The target is a DUF3168 domain-containing protein from Deinococcus.

Target sequence: MNVAQALAQLFPTLVPARDIHEARPTPLPTGAFWVISEITDAARRDYYPEANGARPQERTLTLLITLYGKEGWTLSDLRPIWQAARAGLANLVTEHPGYPPLRGVTRGAVLPPTPDSDTRRPLAAVRLICVYIE

Starting minibinder sequence: SGPSDFLTEAEKEALVKAAFRYHRILMKLGTRLVALRRQLRASSSGEERAELRRQIAEVKRKMKVPNGHMIRIEYLLS

The two are predicted to dock like this:
Amino acid sequence: MNVAQALAQLFPTLVPARDIHEARPTPLPTGAFWVISEITDAARRDYYPEANGARPQERTLTLLITLYGKEGWTLSDLRPIWQAARAGLANLVTEHPGYPPLRGVTRGAVLPPTPDSDTRRPLAAVRLICVYIE
Amino acid sequence: SGPSDFLTEAEKEALVKAAFRYHRILMKLGTRLVALRRQLRASSSGEERAELRRQIAEVKRKMKVPNGHMIRIEYLLS
């Protein structure tokens, strides 16, 4: 299980949002929803794969995390949910039972909530850069 | 204090709008990537699997430029 899978399991407990997807669903959910998309998952070149338990491989996982609001919501409706989610994501632990330990989480672009012309919903997004050992 | 200290409000707004354009590109590519990976997991044909791997690599290649632009915009807005 990689960090993206572990985050999908942890996300409902770290942020007060529900309805989490790996890709934007069709049809769109009636309520607010999340998409957690992988952009990259790469080993650092100065770590080599080794036998289990000999030398851990450090990997960098870049995620695009998007919160879509409910149809008809204003940007103000989205903002408190987004703020709580950002606080929860900042509290990610470096270790969690059931998946490889996180070394750290860095936030990328913090985009202010904006209308999305594709879905006609407010959305907010952030890139997360997760360093983990596998 | 950072690079955003040297930007007008109009320039900051333009950068945010650009970031959302790249976000939309990455979202569409990510949706394709999930679909291709699902097809690969379900496939037992060596030829089909090889083609799906080529398409996955192409989607990942297409993500590089928008992701790079997002990183640059993050720096400029910092």

Every structure here, like every gain, loss or unchanged result, is computed rather than measured.

## Mutant 1: A18E/L33R

A18E/L33R ranks better than the start and becomes the working design. Both positions lie on binder helix 1. Leu33 only grazes target Glu38, whereas Arg33 rests against it and hydrogen-bonds to the target backbone at Glu38 and Ile39. Position 18 makes no lasting contact as either residue. Arginine suits exposed backbone carbonyls, but the mutations arrive together, so neither can take the credit.

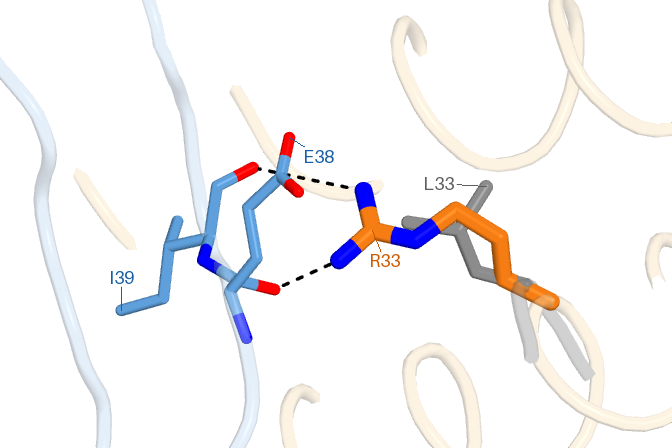
L33R beside target Glu38 and Ile39, with the old side chain gray, the new one orange and target residues blue. Only one of the repeated predictions is pictured each time, with dashes for its possible hydrogen bonds; the text counts only contacts that most of the models share.

## Mutant 2: G30V

G30V brings a predicted gain and joins the working design. Gly30 on helix 1 has no steady partner, while valine packs against Ser37 on a target strand, probably filling space that glycine leaves empty. Valine may also stiffen the helix. Elsewhere, binder Phe20 gains contact with target Pro115 and Asp116, though binder Arg33 and Met63 lose some packing.

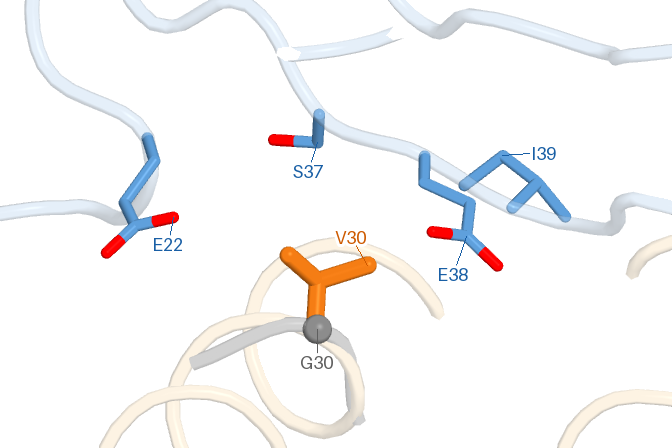
G30V with target Glu22, Ser37, Glu38 and Ile39.

## Mutant 3: M63Y

M63Y scores below the working design and is dropped. On helix 2, tyrosine packs against target Ile39, which methionine only brushes. However, binder Thr31 leaves target Ala23, and binder Arg33 loses its bond to the target's Glu38 backbone. Other contacts form, so the ring may be nudging the binder into a less favorable seat.

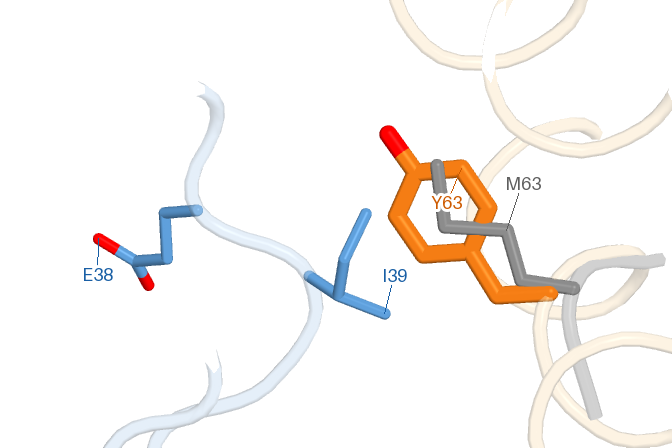
M63Y near target Glu38 and Ile39.

## Mutant 4: R38H

R38H leaves the ranking about the same and is not kept. Arg38 on helix 1 forms a salt bridge with target Glu22, while the shorter, largely neutral histidine finds no stable partner. This bridge to a loop apparently contributes little.

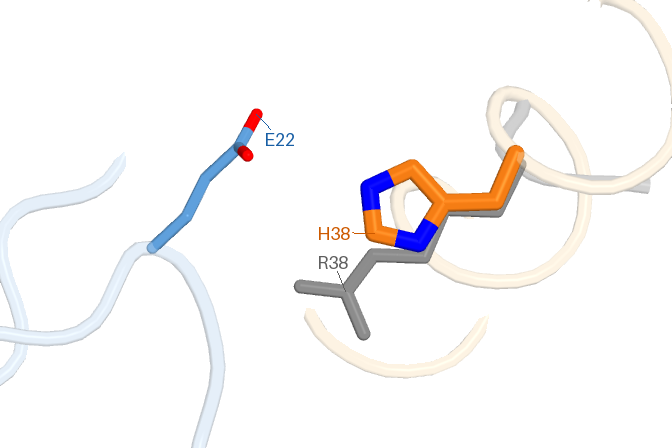
R38H and target Glu22.

## Mutant 5: F20M/R33L

With F20M/R33L, predicted binding is essentially unchanged, and the working design stands. Phe20 on helix 1 lies across target Leu111, Thr114, Pro115, Asp116 and Leu123; methionine gives up Leu111 and Pro115. Binder Leu33 cannot make arginine's side-chain hydrogen bonds. Unless the mutations offset each other, neither the ring nor those bonds seem essential.

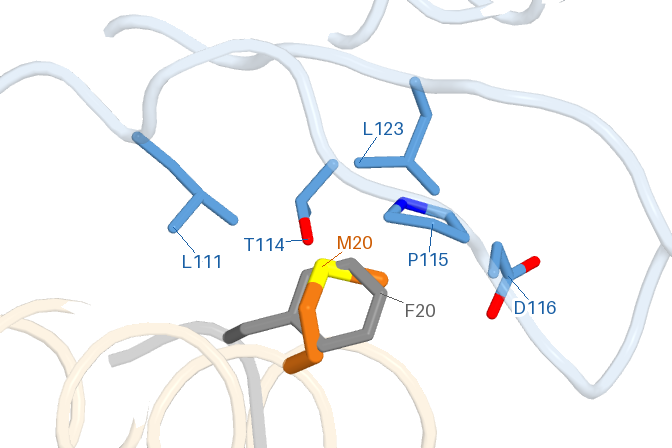
F20M among target Leu111, Thr114, Pro115, Asp116 and Leu123.

## Mutant 6: R37Y

R37Y ranks about level with the working design and is set aside. The helix 1 arginine pairs with target Glu38, whereas tyrosine makes no sustained contact. As at binder position 38, the salt bridge looks dispensable, perhaps because water competes for the charges.

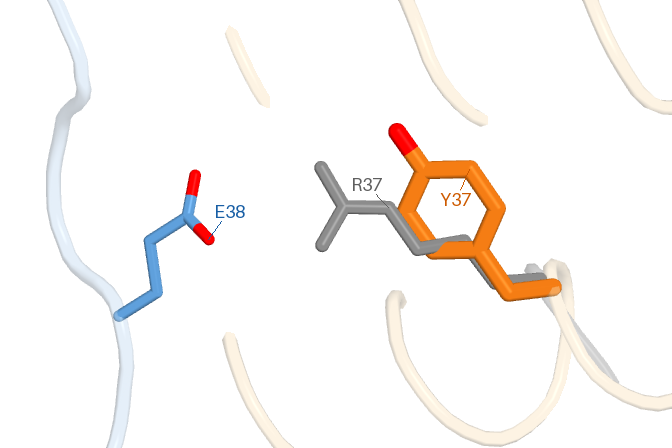
R37Y and target Glu38.

## Mutant 7: F20H/N67F

F20H/N67F makes no appreciable difference to the ranking, and neither mutation is retained. Binder His20 trades packing on target Pro115 and Leu123 for a hydrogen bond to Asp116. On helix 2, Asn67 touches target Ile39 and hydrogen-bonds to target Arg127; phenylalanine loses the bond but packs against both residues and target Thr62. Polar and nonpolar contacts may roughly balance.

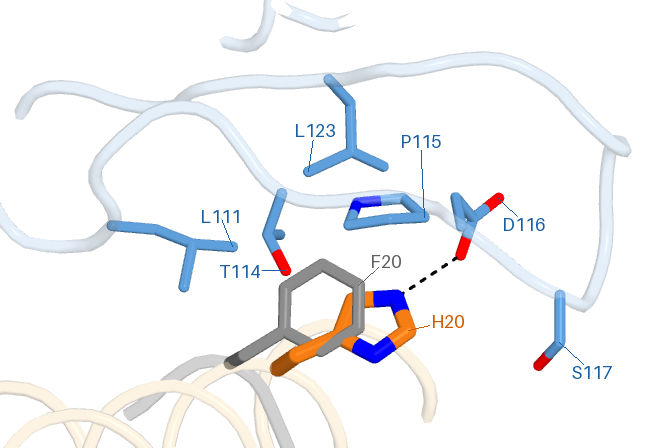
F20H with target Leu111, Thr114, Pro115, Asp116 and Leu123.

## Mutant 8: N67Y

N67Y scores on a par with the working design, which stays. Tyrosine preserves asparagine's contact with target Ile39 and its hydrogen bond to target Arg127, while adding packing against Arg127 and target Thr62. Binder Phe20 and His23 shed some contacts, which may cancel any benefit.

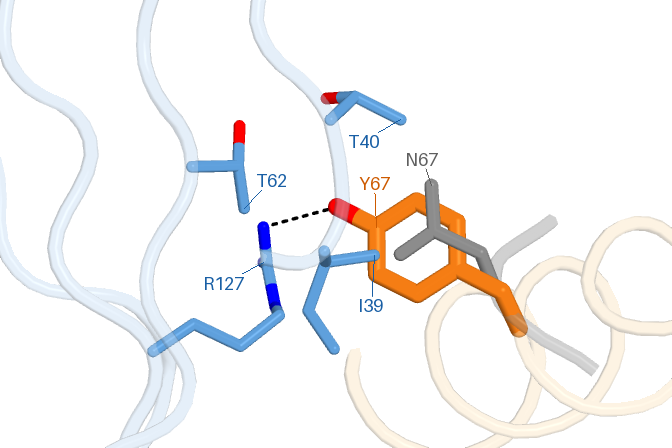
N67Y beside target Ile39, Thr40, Thr62 and Arg127.

## Mutant 9: F20H

F20H alone is neutral in the ranking and is not adopted. Histidine releases target Leu123 but hydrogen-bonds to target Asp116 and the Pro115 backbone. This patch mixes hydrophobic and polar groups, which probably lets it accept either ring.

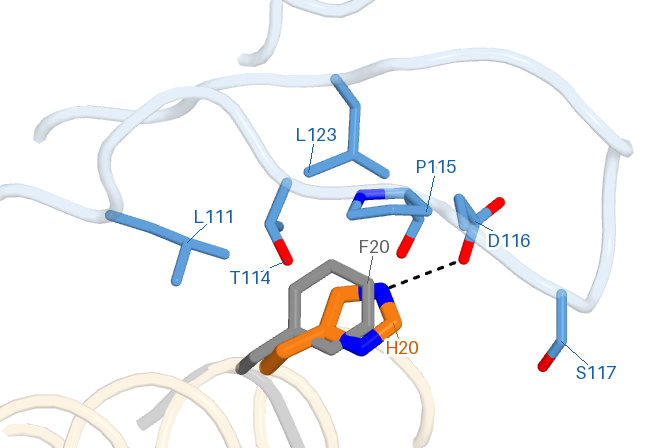
F20H near target Thr114, Pro115, Asp116 and Leu123.

## Mutant 10: R33F

Predicted binding holds roughly steady with R33F, so arginine remains. Phenylalanine leans on target Glu38 in place of arginine's hydrogen bonds to the target backbone. Those bonds therefore look replaceable, leaving the gain in mutant 1 without a firm explanation.

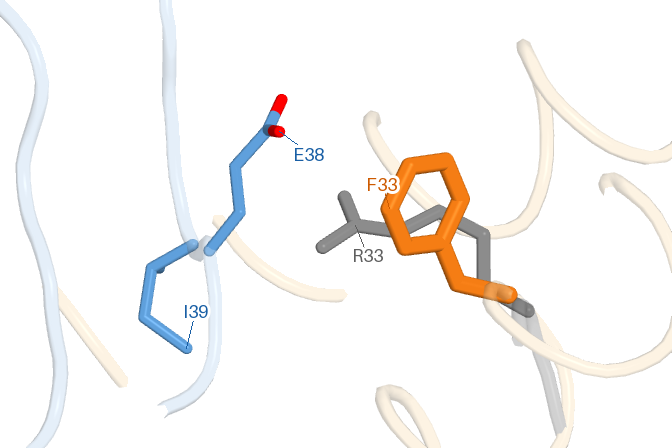
R33F beside target Glu38 and Ile39.

## Mutant 11: F20Y/R33L

F20Y/R33L ranks much like the working design and goes no further. Binder Tyr20 leaves target Pro115 and Asp116, touches Ala124, and hydrogen-bonds to the target backbone at Pro112 and Ala125. Binder Leu33 again forfeits arginine's bonds. Since mutant 5 also carries Leu33 and fares similarly, tyrosine's hydroxyl seems to offer little advantage.

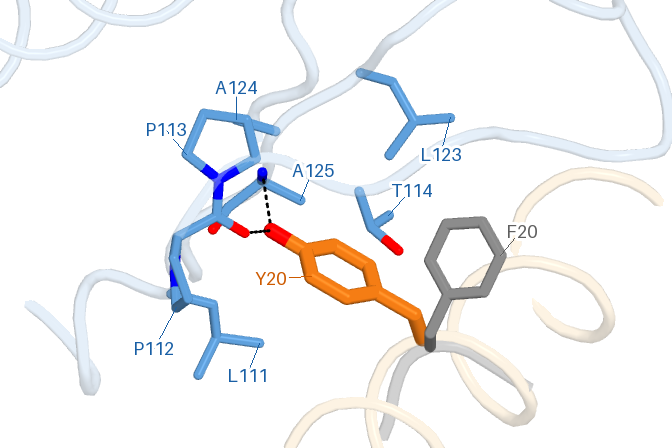
F20Y among target Leu111, Pro112, Thr114, Leu123, Ala124 and Ala125.

## Mutant 12: M27L/E74Y

M27L/E74Y gives a predicted loss and is discarded. Met27 on helix 1 packs against target Arg24, Val35 and Thr66; the branched leucine meets target Tyr68 instead. Glu74 on helix 2 forms a salt bridge with target Arg127 and a hydrogen bond to the target's Ala109 backbone, and tyrosine replaces both with packing alone. Losing that polar anchor is a plausible cause, though neither mutation is tested separately.

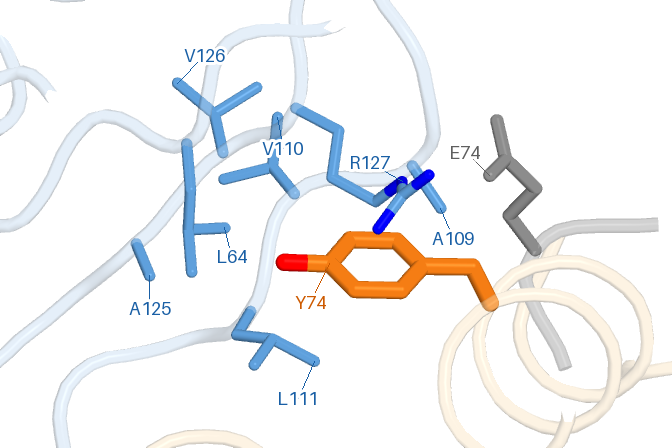
E74Y with target Ala109, Leu111 and Arg127.

## Mutant 13: H23L/V30E

H23L/V30E ranks far worse, leaving the working design in place. His23 on helix 1 sits among target Leu64, Thr66, Leu111 and Leu123 and hydrogen-bonds to Thr66. Leucine loses Thr66 and Leu123 while picking up target Ala125. Binder Glu30 still touches target Ser37, but brings a negative charge near target Glu22 and Glu38. The lost bond, charge repulsion or both could explain the large drop.

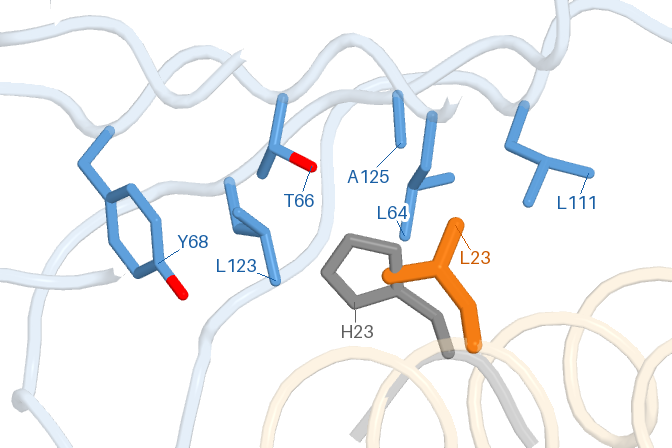
H23L among target Leu64, Thr66, Leu111, Leu123 and Ala125.

## Mutant 14: F20N/M27A

F20N/M27A scores about the same as the working design and is not carried forward. Binder Asn20 retains packing only on target Thr114 and hydrogen-bonds to Asp116, while binder Ala27 merely skims target Arg24 and Tyr68. The contacts do not readily explain why so much lost packing is tolerated.

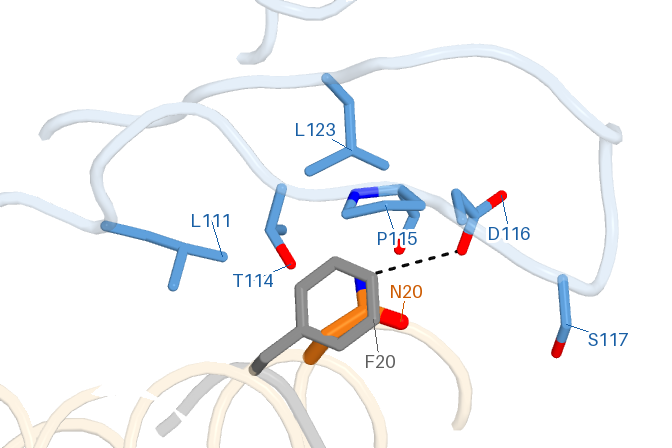
F20N near target Leu111, Thr114, Asp116 and Leu123.

## Mutant 15: M27S/E74W

Predicted binding is weaker with M27S/E74W, which is dropped. Binder Ser27 gives up methionine's packing. Binder Trp74 stays against target Gly108 and Ala109, but its backbone hydrogen bond moves to Gly108 and the salt bridge to target Arg127 disappears. Because mutant 14 tolerates a small residue at position 27, suspicion falls on the loss of Glu74, though this remains an inference.

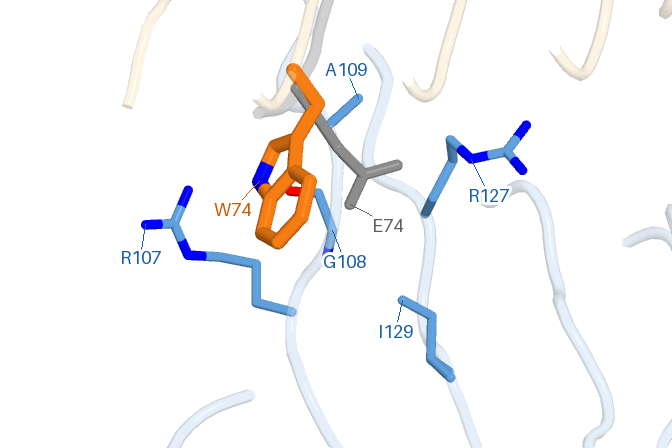
E74W beside target Gly108, Ala109 and Arg127.

## Mutant 16: T31Y

T31Y ranks worse and is not kept. Thr31 on helix 1 touches target Ala23 and hydrogen-bonds to the backbone of target Arg24. Tyrosine packs against both but bonds to target Tyr68 instead, while binder Phe20, His23 and Met27 lose some of their earlier contacts. The ring may be too bulky for the helix to settle against this loop.

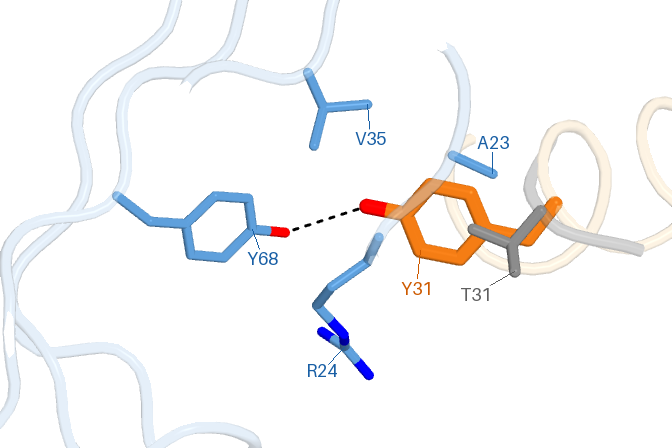
T31Y with target Ala23, Arg24, Val35 and Tyr68.

## The resulting design

The best design overall is mutant 2, carrying A18E/G30V/L33R. It ranks far better than the start, and its interface is predicted with confidence.

Final sequence: SGPSDFLTEAEKEALVKEAFRYHRILMKLVTRRVALRRQLRASSSGEERAELRRQIAEVKRKMKVPNGHMIRIEYLLS

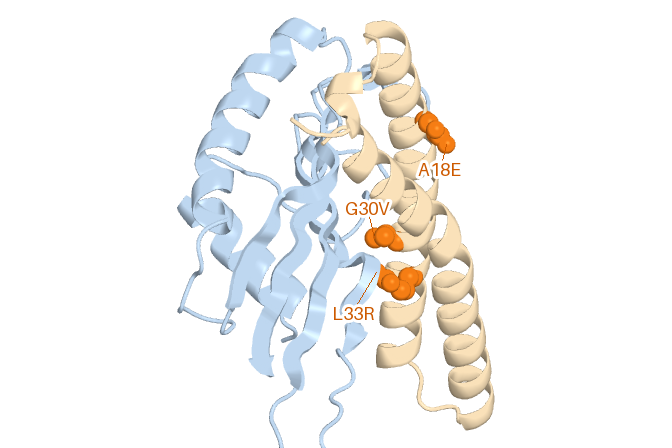
The final complex, with the target pale blue, the binder pale orange and the A18E/G30V/L33R side chains as orange spheres.

## What this target wants

The predictions favor a binder whose helix 1 lies across the target's strands and adjoining loops, with helix 2 reaching target Arg127. The clearest preference is for a compact hydrophobic side chain, valine, at binder position 30 against target Ser37. Next to it, a small polar residue such as Thr31 suits the target's Ala23–Arg24 loop. Paired mutations also suggest keeping binder His23 bonded to target Thr66, and an acidic residue at binder position 74 facing target Arg127.

Binder positions 20, 33 and 67 accept both polar and aromatic side chains, position 27 tolerates alanine alongside F20N, and either salt bridge from binder Arg37 or Arg38 can go. The predictions disfavor tyrosine at binder positions 31 and 63, the tested pairs that put an aromatic residue at 74, and above all leucine at 23 combined with glutamate at 30.